# An antibody Fv against an ASCH domain-containing protein from Pontibacter

The binder covers a surface of the Pontibacter ASCH domain-containing protein made of short strands and their adjoining loops, extending to both ends of the chain. Aliphatic and aromatic side chains share this surface with polar groups and exposed backbone.

Target: MTKAETEIIDHLHFHEKYLELVQQRRKTSTVRLGYVLPNAIQLPLVFGDMPLPEKAQIEKLDFTKSFSDLTEADALTDGFESLETLRADLKVFYPDITAEDRCTIIYFKLLPA

Starting Fv: VH: QVQLVQSGAEVKKPGSSVKVSCKASGGSFKHDLISWVRQAPGQGLEWMGWIFPVTGAANYAQKFQGRVIITADESSNTAYMELNSLKSEDTAVYYCAKSDLLLDPDEPEPLLWILDIWGQGTMVTVSS VL: DIVLTQTPLSLPVSLGDQASISCRSSQSLSNSDGNNYLHWYLQKPGQSPKLLIYKASNRASGVPDRFSGSGSGTDFTLKISRVEAEDLGVYFCSQALKINTRTFGAGTKLELK

Computed backbone of the complex, before any changes:
Amino acid sequence: MTKAETEIIDHLHFHEKYLELVQQRRKTSTVRLGYVLPNAIQLPLVFGDMPLPEKAQIEKLDFTKSFSDLTEADALTDGFESLETLRADLKVFYPDITAEDRCTIIYFKLLPA
Amino acid sequence: QVQLVQSGAEVKKPGSSVKVSCKASGGSFKHDLISWVRQAPGQGLEWMGWIFPVTGAANYAQKFQGRVIITADESSNTAYMELNSLKSEDTAVYYCAKSDLLLDPDEPEPLLWILDIWGQGTMVTVSS
Amino acid sequence: DIVLTQTPLSLPVSLGDQASISCRSSQSLSNSDGNNYLHWYLQKPGQSPKLLIYKASNRASGVPDRFSGSGSGTDFTLKISRVEAEDLGVYFCSQALKINTRTFGAGTKLELK
Repeated sequence: MTKAETEIIDHLHFHEKYLELVQQRRKTSTVRLGYVLPNAIQLPLVFGDMPLPEKAQIEKLDFTKSFSDLTEADALTDGFESLETLRADLKVFYPDITAEDRCTIIYFKLLPA
Repeated sequence: QVQLVQSGAEVKKPGSSVKVSCKASGGSFKHDLISWVRQAPGQGLEWMGWIFPVTGAANYAQKFQGRVIITADESSNTAYMELNSLKSEDTAVYYCAKSDLLLDPDEPEPLLWILDIWGQGTMVTVSS
Repeated sequence: DIVLTQTPLSLPVSLGDQASISCRSSQSLSNSDGNNYLHWYLQKPGQSPKLLIYKASNRASGVPDRFSGSGSGTDFTLKISRVEAEDLGVYFCSQALKINTRTFGAGTKLELK
């Protein structure tokens, strides 16, 4: 019996390059490596080193997909043009990611401050 | 629909321990949060903690920290709650309950953190 | 910890009466999304609790129209327009804004006079 580690997060942290996509509501999900649980229904947002006054409302969680199970629909809600571009981005943030690695998809909605 | 079936009633002496089981049927619970909630006779509900069965990660209400151990066996679709150093004040019905964290395209809105499926309860009586 | 205070603790009624149950929170349960994260459960005699109302005013599946929830911020009300025998039992309000804290009100017993 092998247990995977669970990360409980108290904020959603993004690279600053995603700020505009999130503010435009074109990025409404994020793919994380492993099992990730939010500690609250609403989380603070941080882009790079910059916290926003707005919060994210956590809408849904999906634990059912490995890296290889990700779909075009998953890429589109994450704000990417294609699955290929999503996977390329994930490999930048997680260079050792493999086809079998578990992913968590966090669906969120940007709330006004 | 998932159903939660709990082990039978127990009578315990002060200072002993109890381990209550909660088996899911009609679907896997491994990606759900399974909570334990107790109810003393004639009293309200008291949340004890949760487990995420797929990883075994668990967390406990501060009142029960150090006395409760919540575990799960994902292969048997069963969660367990063990309460140690029992006192007469621990006499209660113990419930397991689950929150559905998975995206279901047929559901209009997930009930994040809400306990929507409950087991039938297990009476634990602590008396000398 | 968020404390939920229910009133009354006992509510004697006749069948066909309107019933009203109050829940007050020690902290606001409102979010900027316009939702209030206060939930109601009914525990009928000899049964486990069942979800009745979620997010202050949304009826769970199968819950009759005679049940309505209202309120915002710290003050919430559950109403039953015409009490039926199957409505007897204990009503609990609840909140779970954070993954590690869930609290319940003390309960309101709806019982026949």

All structures are computed, and the effect of each change on binding is calculated rather than measured. Numbering runs sequentially along each chain, not by an antibody scheme. Binder residues are marked VH or VL, and unmarked residues belong to the target. Each mutant is compared with the baseline, the best design up to that point.

## The light chain and the N39–Q42 loop

The first mutant is VH P110D + VL D33N + VL L97F. Initially, VH P110 rests against K60, VL D33 meets L111, and VL L97 forms a backbone hydrogen bond with I41. The combination is predicted to be neutral, and the baseline stays. VL F97 keeps that bond and adds side-chain contact with I41, while VL N33 still meets L111. VH D110 has no stable partner, and VH E109 now lies near the similarly charged E59, so gains and losses may cancel.

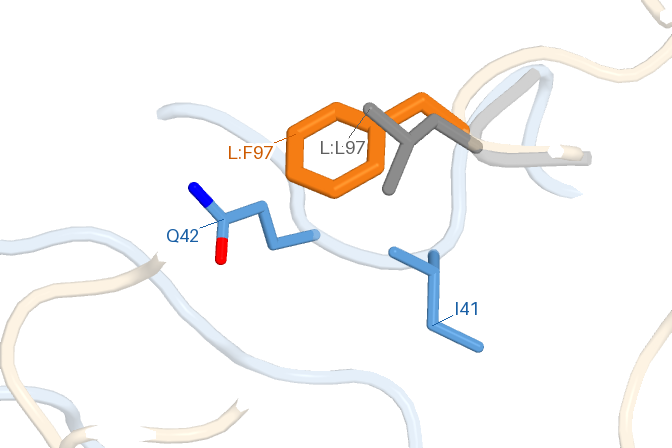
VL L97F beside I41 and Q42, with the old side chain in gray, the new one in orange and target residues in blue. These views use one predicted model apiece and draw its polar contacts as dashes; some don't hold up in repeat predictions, and the text doesn't count them.

VL K98P replaces a CDR-L3 lysine that only grazes N39 and A40. This mutant underperforms by a wide margin in silico. Proline makes the same faint contacts, and VL I99 loses L37, but that loss also occurred in the neutral first mutant. More plausibly, proline's ring strains a backbone whose flanking residues both hydrogen-bond to the target.

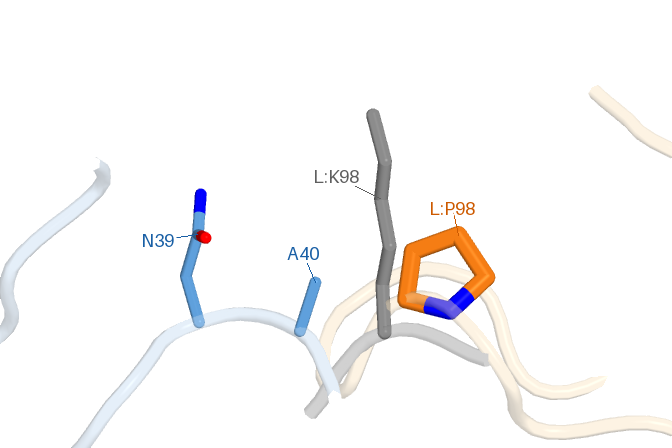
VL K98P beside N39 and A40.

VL A96S adds a hydroxyl to a residue in marginal contact with I41. The predicted effect is negative. Serine is equally distant, while VH T55 loses A4 and VL I99 loses L37. These contacts offer no clear explanation.

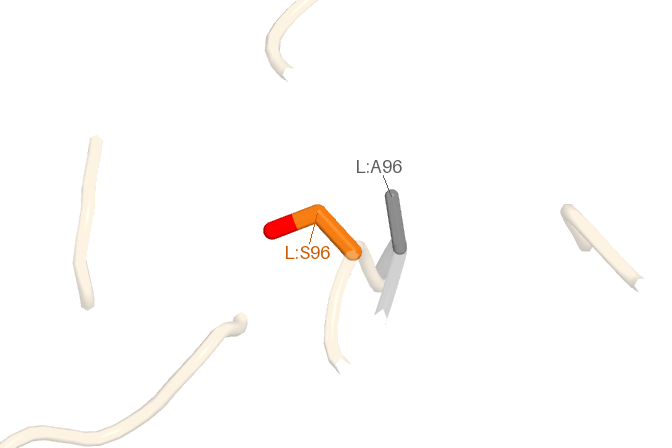
VL A96S, with no target residue near enough to be drawn.

VL I99N alters an isoleucine that lies against L37 and N39 and shares a backbone hydrogen bond with N39. It is predicted to be strongly deleterious. Asparagine retains only a trace of contact with N39, and a new hydrogen bond from VL N31 to Q42 does not compensate. The hydrophobic side chain probably holds the loop where the backbones can pair.

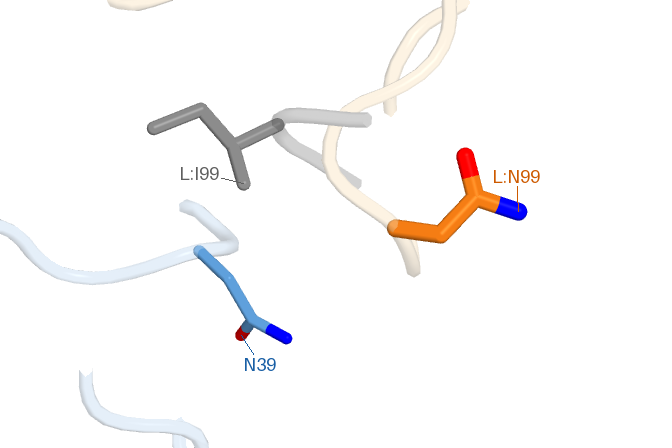
VL I99N near N39, with the old binder superposed on the new pose.

## The heavy-chain face and the flanking loops

VH F52Y + VH L101Y introduces tyrosines where VH F52 spans Y35, L37 and F63 and VH L101 touches F63. The pair is far inferior by the score. VH Y52 gives up Y35, and VH Y101 shifts to L37 and L61. In CDR-H3, VH L112 loses I58 and VH W113 loses P38. The added bulk and hydroxyls may crowd this hydrophobic patch, though neither mutation can be blamed separately.

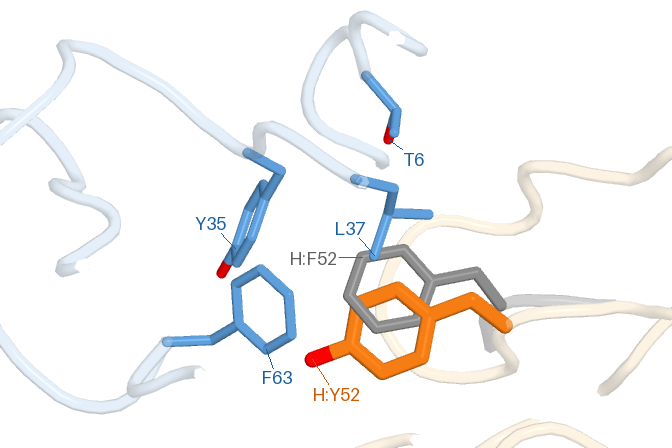
VH F52Y among T6, Y35, L37 and F63.

In VH A57H + VL N31T, the original alanine scarcely reaches T6, and the asparagine lies against Q42. The mutant outperforms the baseline in silico and replaces it. VH H57 makes firm contact with T6, VL T31 keeps Q42, and VH W113 gains A40, although VH W50 loses I8. Histidine may fill space that alanine left empty, but the two contributions are not separated.

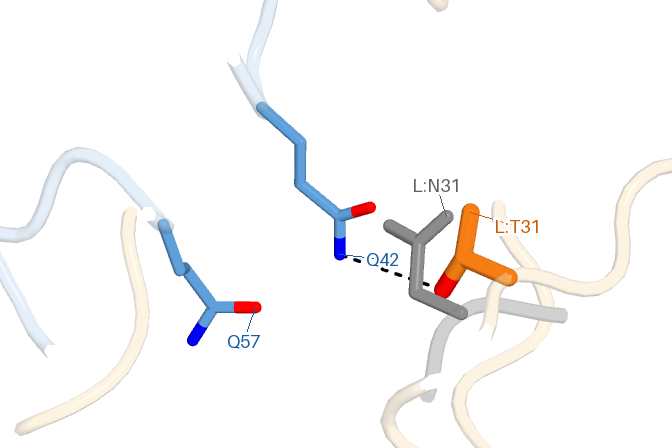
VL N31T near Q42 and Q57.

VH L102F + VL K98A changes two loosely engaged residues: the leucine now just skims L61, D62 and F63, and the lysine skims N39 and A40. The score is essentially unchanged, and neither mutation is kept. VH F102 settles against L61 and D62, while VL A98 remains peripheral. Tolerance of alanine suggests that the earlier penalty came from introducing proline rather than removing lysine.

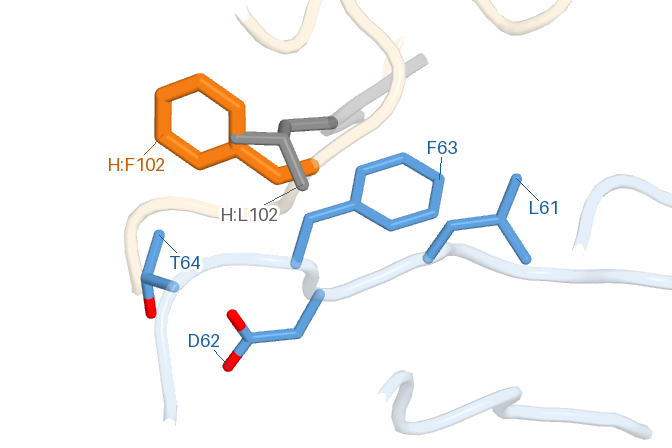
VH L102F beside L61, D62, F63 and T64.

VH H31Y exchanges the CDR-H1 ring that sits on F63 and T64. The predicted effect is positive, and tyrosine enters the baseline. Its partners are the same, so the gain may reflect a larger, more hydrophobic ring covering F63 better.

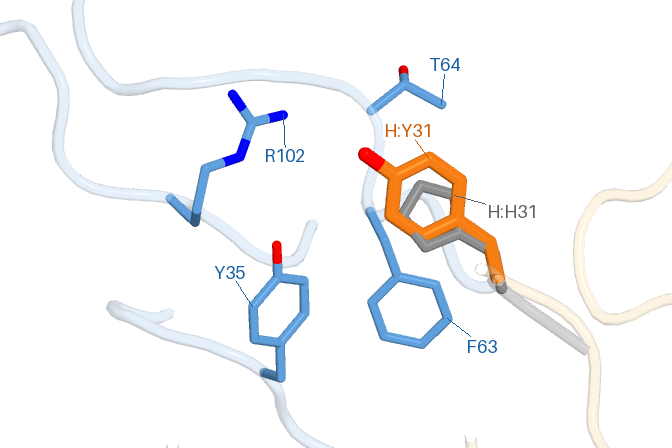
VH H31Y with Y35, F63, T64 and R102.

The next mutant is VH F52I + VH V54I + VL A96R. Beforehand, VH F52 bridges Y35, L37 and F63, VH V54 touches Y35, and VL A96 is at the limit of contact with I41. It is predicted to be highly deleterious. VH I52 keeps only L37, VH I54 stays on Y35, and VL R96 adds no contact. VH T55 also loses its hydrogen bond to T6. Removal of the aromatic ring is a likely cause, although arginine may itself fit poorly in CDR-L3.

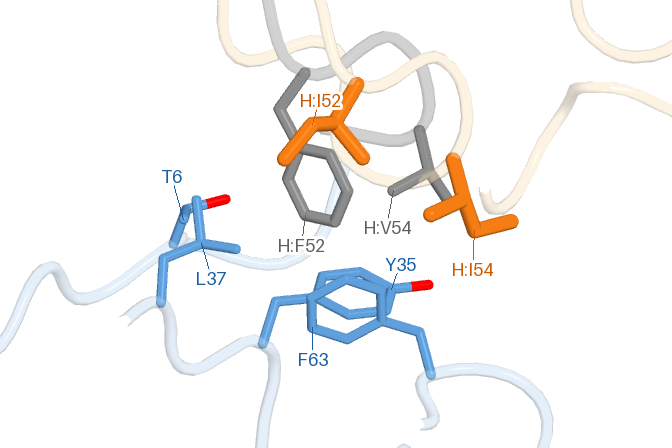
VH F52I + VH V54I near T6, Y35, L37 and F63.

## CDR-H3 and the central strands

VH L33I + VH L111I isomerizes two leucines. VH L33 lightly brushes L37, whereas VH L111, in this baseline, contacts I41 and I58 and forms a backbone hydrogen bond with I58. The mutant is inferior by the score. VH I33 remains marginal, and VH I111 has no persistent target contact. Branching next to the backbone may prevent CDR-H3 from lying against the I58 strand.

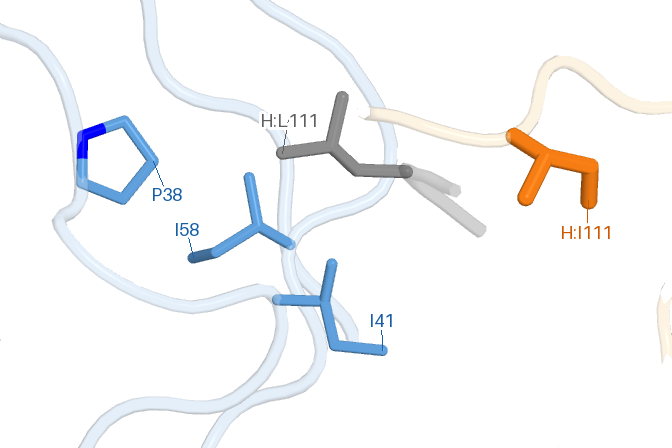
VH L111I near P38, I41 and I58.

VH L33V + VH H57E + VH L101W modifies residues that meet L37 (faintly), T6 and F63, respectively. It underperforms in silico. VH W101 reaches L37, P38, L61 and F63 and hydrogen-bonds to the L61 backbone, while VH E57 keeps T6. However, VH V33 disengages, VL S32 loses its packing against P112, and VL I99 loses L37. The tryptophan's broader contact may come at the expense of fit elsewhere, or the other mutations may be responsible.

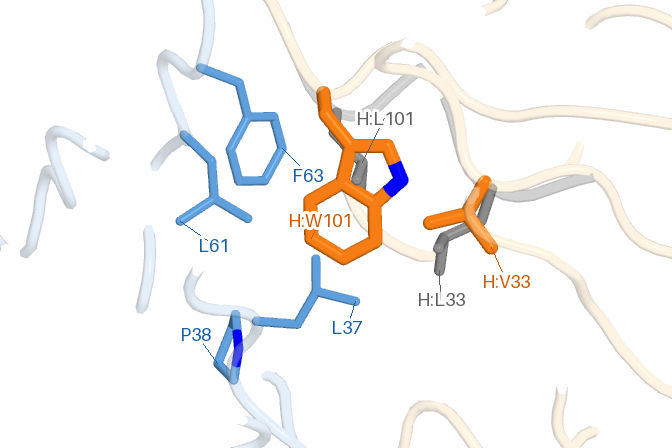
VH L101W + VH L33V near L37, P38, L61 and F63.

In VH L102M + VH W113F + VL S32L, the starting leucine is only loosely associated with L61, F63 and T64. The tryptophan covers P38 through I41, and the serine touches P112 and hydrogen-bonds to its backbone. The combination is predicted to be beneficial and becomes the baseline. VH M102 lies along D62, F63 and T64, VH F113 retains P38, A40 and I41, and VL L32 trades the hydrogen bond for nonpolar contact with P112 and A113. Better shape complementarity is plausible, but no single mutation can be credited.

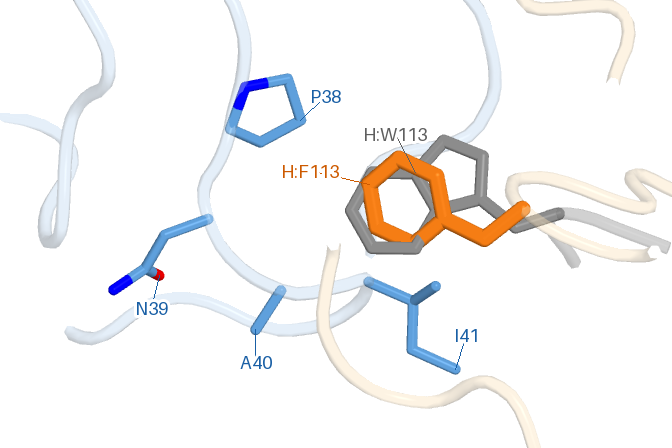
VH W113F against P38, N39, A40 and I41.

## The Y35 patch and the CDR-L1 edge

VH F52N places a small amide at the position contacting Y35, L37 and F63. The predicted effect is strongly negative. Asparagine only skirts T6 and Y35. This single mutation supports the inference that the patch needs a nonpolar ring, consistent with the tyrosine and isoleucine mutants.

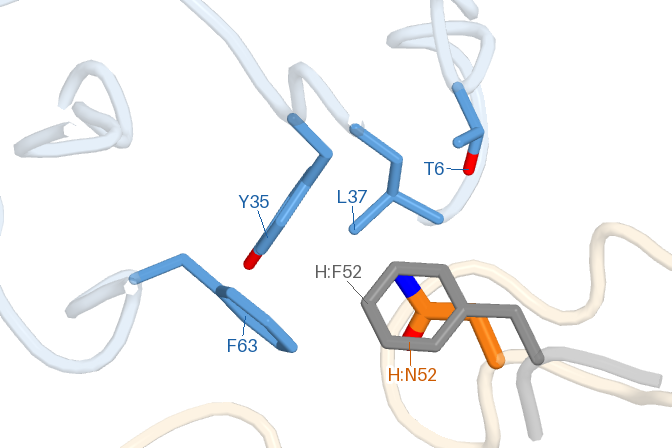
VH F52N near T6, Y35, L37 and F63.

VL Y37D replaces a tyrosine that touches I41 and hydrogen-bonds to Q57. The mutation is predicted to be neutral and is not adopted. Aspartate keeps I41 but loses the bond, while VL L32 moves from A113 toward K55 and L111. The bond may contribute little, or the rearrangement may offset its loss.

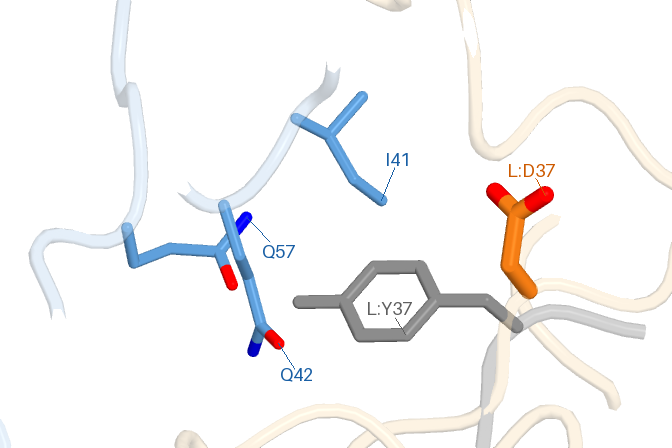
VL Y37D near I41, Q42 and Q57.

VH V54L + VL L32A enlarges a side chain on Y35 and trims one on P112 and A113. The mutant is comparable in silico, leaving the baseline in place. VH L54 keeps Y35, although VH F52 loses it, and VL A32 retains only P112. Unless the effects cancel, both positions tolerate some variation in size.

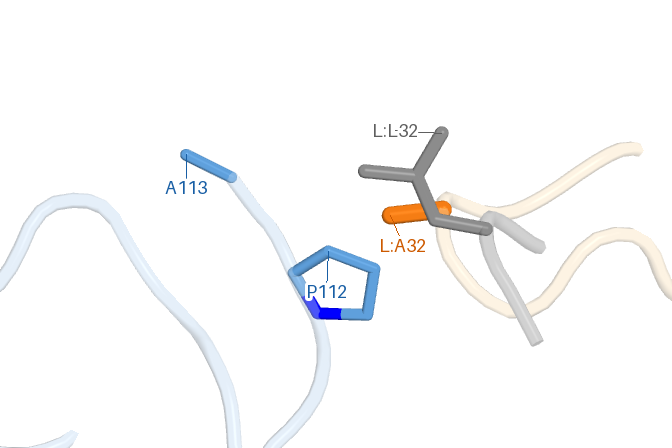
VL L32A beside P112 and A113.

## The interface as a whole

The best design carries VH H31Y + VH A57H + VH L102M + VH W113F + VL N31T + VL S32L. It is far superior to the starting Fv by the score, and its interface is predicted with confidence.

Final Fv: VH: QVQLVQSGAEVKKPGSSVKVSCKASGGSFKYDLISWVRQAPGQGLEWMGWIFPVTGHANYAQKFQGRVIITADESSNTAYMELNSLKSEDTAVYYCAKSDLMLDPDEPEPLLFILDIWGQGTMVTVSS VL: DIVLTQTPLSLPVSLGDQASISCRSSQSLSTLDGNNYLHWYLQKPGQSPKLLIYKASNRASGVPDRFSGSGSGTDFTLKISRVEAEDLGVYFCSQALKINTRTFGAGTKLELK

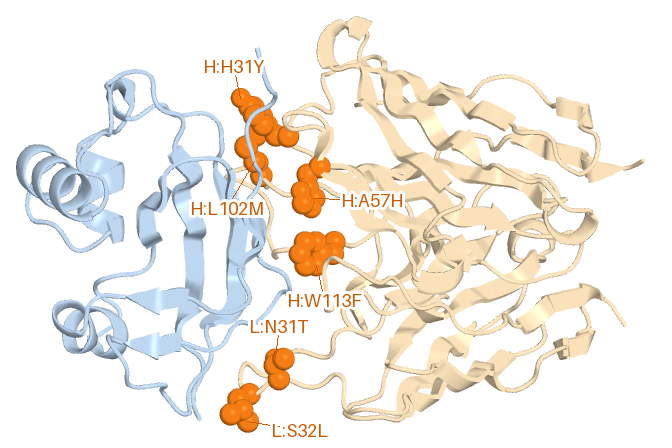
The final complex, with the target in pale blue, the binder in pale orange and side chains that differ from the start as orange spheres.

The predictions favor hydrophobic coverage of Y35, L37 and F63, anchored by phenylalanine at VH 52, with tyrosine at VH 31 over F63 and T64. They also favor backbone pairing with N39 and I41, supported by isoleucine at VL 99 and alanine at VL 96. With less certainty, because the mutations came in groups, they favor histidine at VH 57, methionine at VH 102, leucine at VH 111, phenylalanine at VH 113 and threonine at VL 31. VL 32, VL 37 and VH 54 appear more permissive.

The clearest changes to avoid are small polar side chains at VH 52 or VL 99, proline at VL 98 and serine at VL 96. Large aromatics at VH 101 and β-branched residues at VH 33 occur only in underperforming combinations and warrant caution.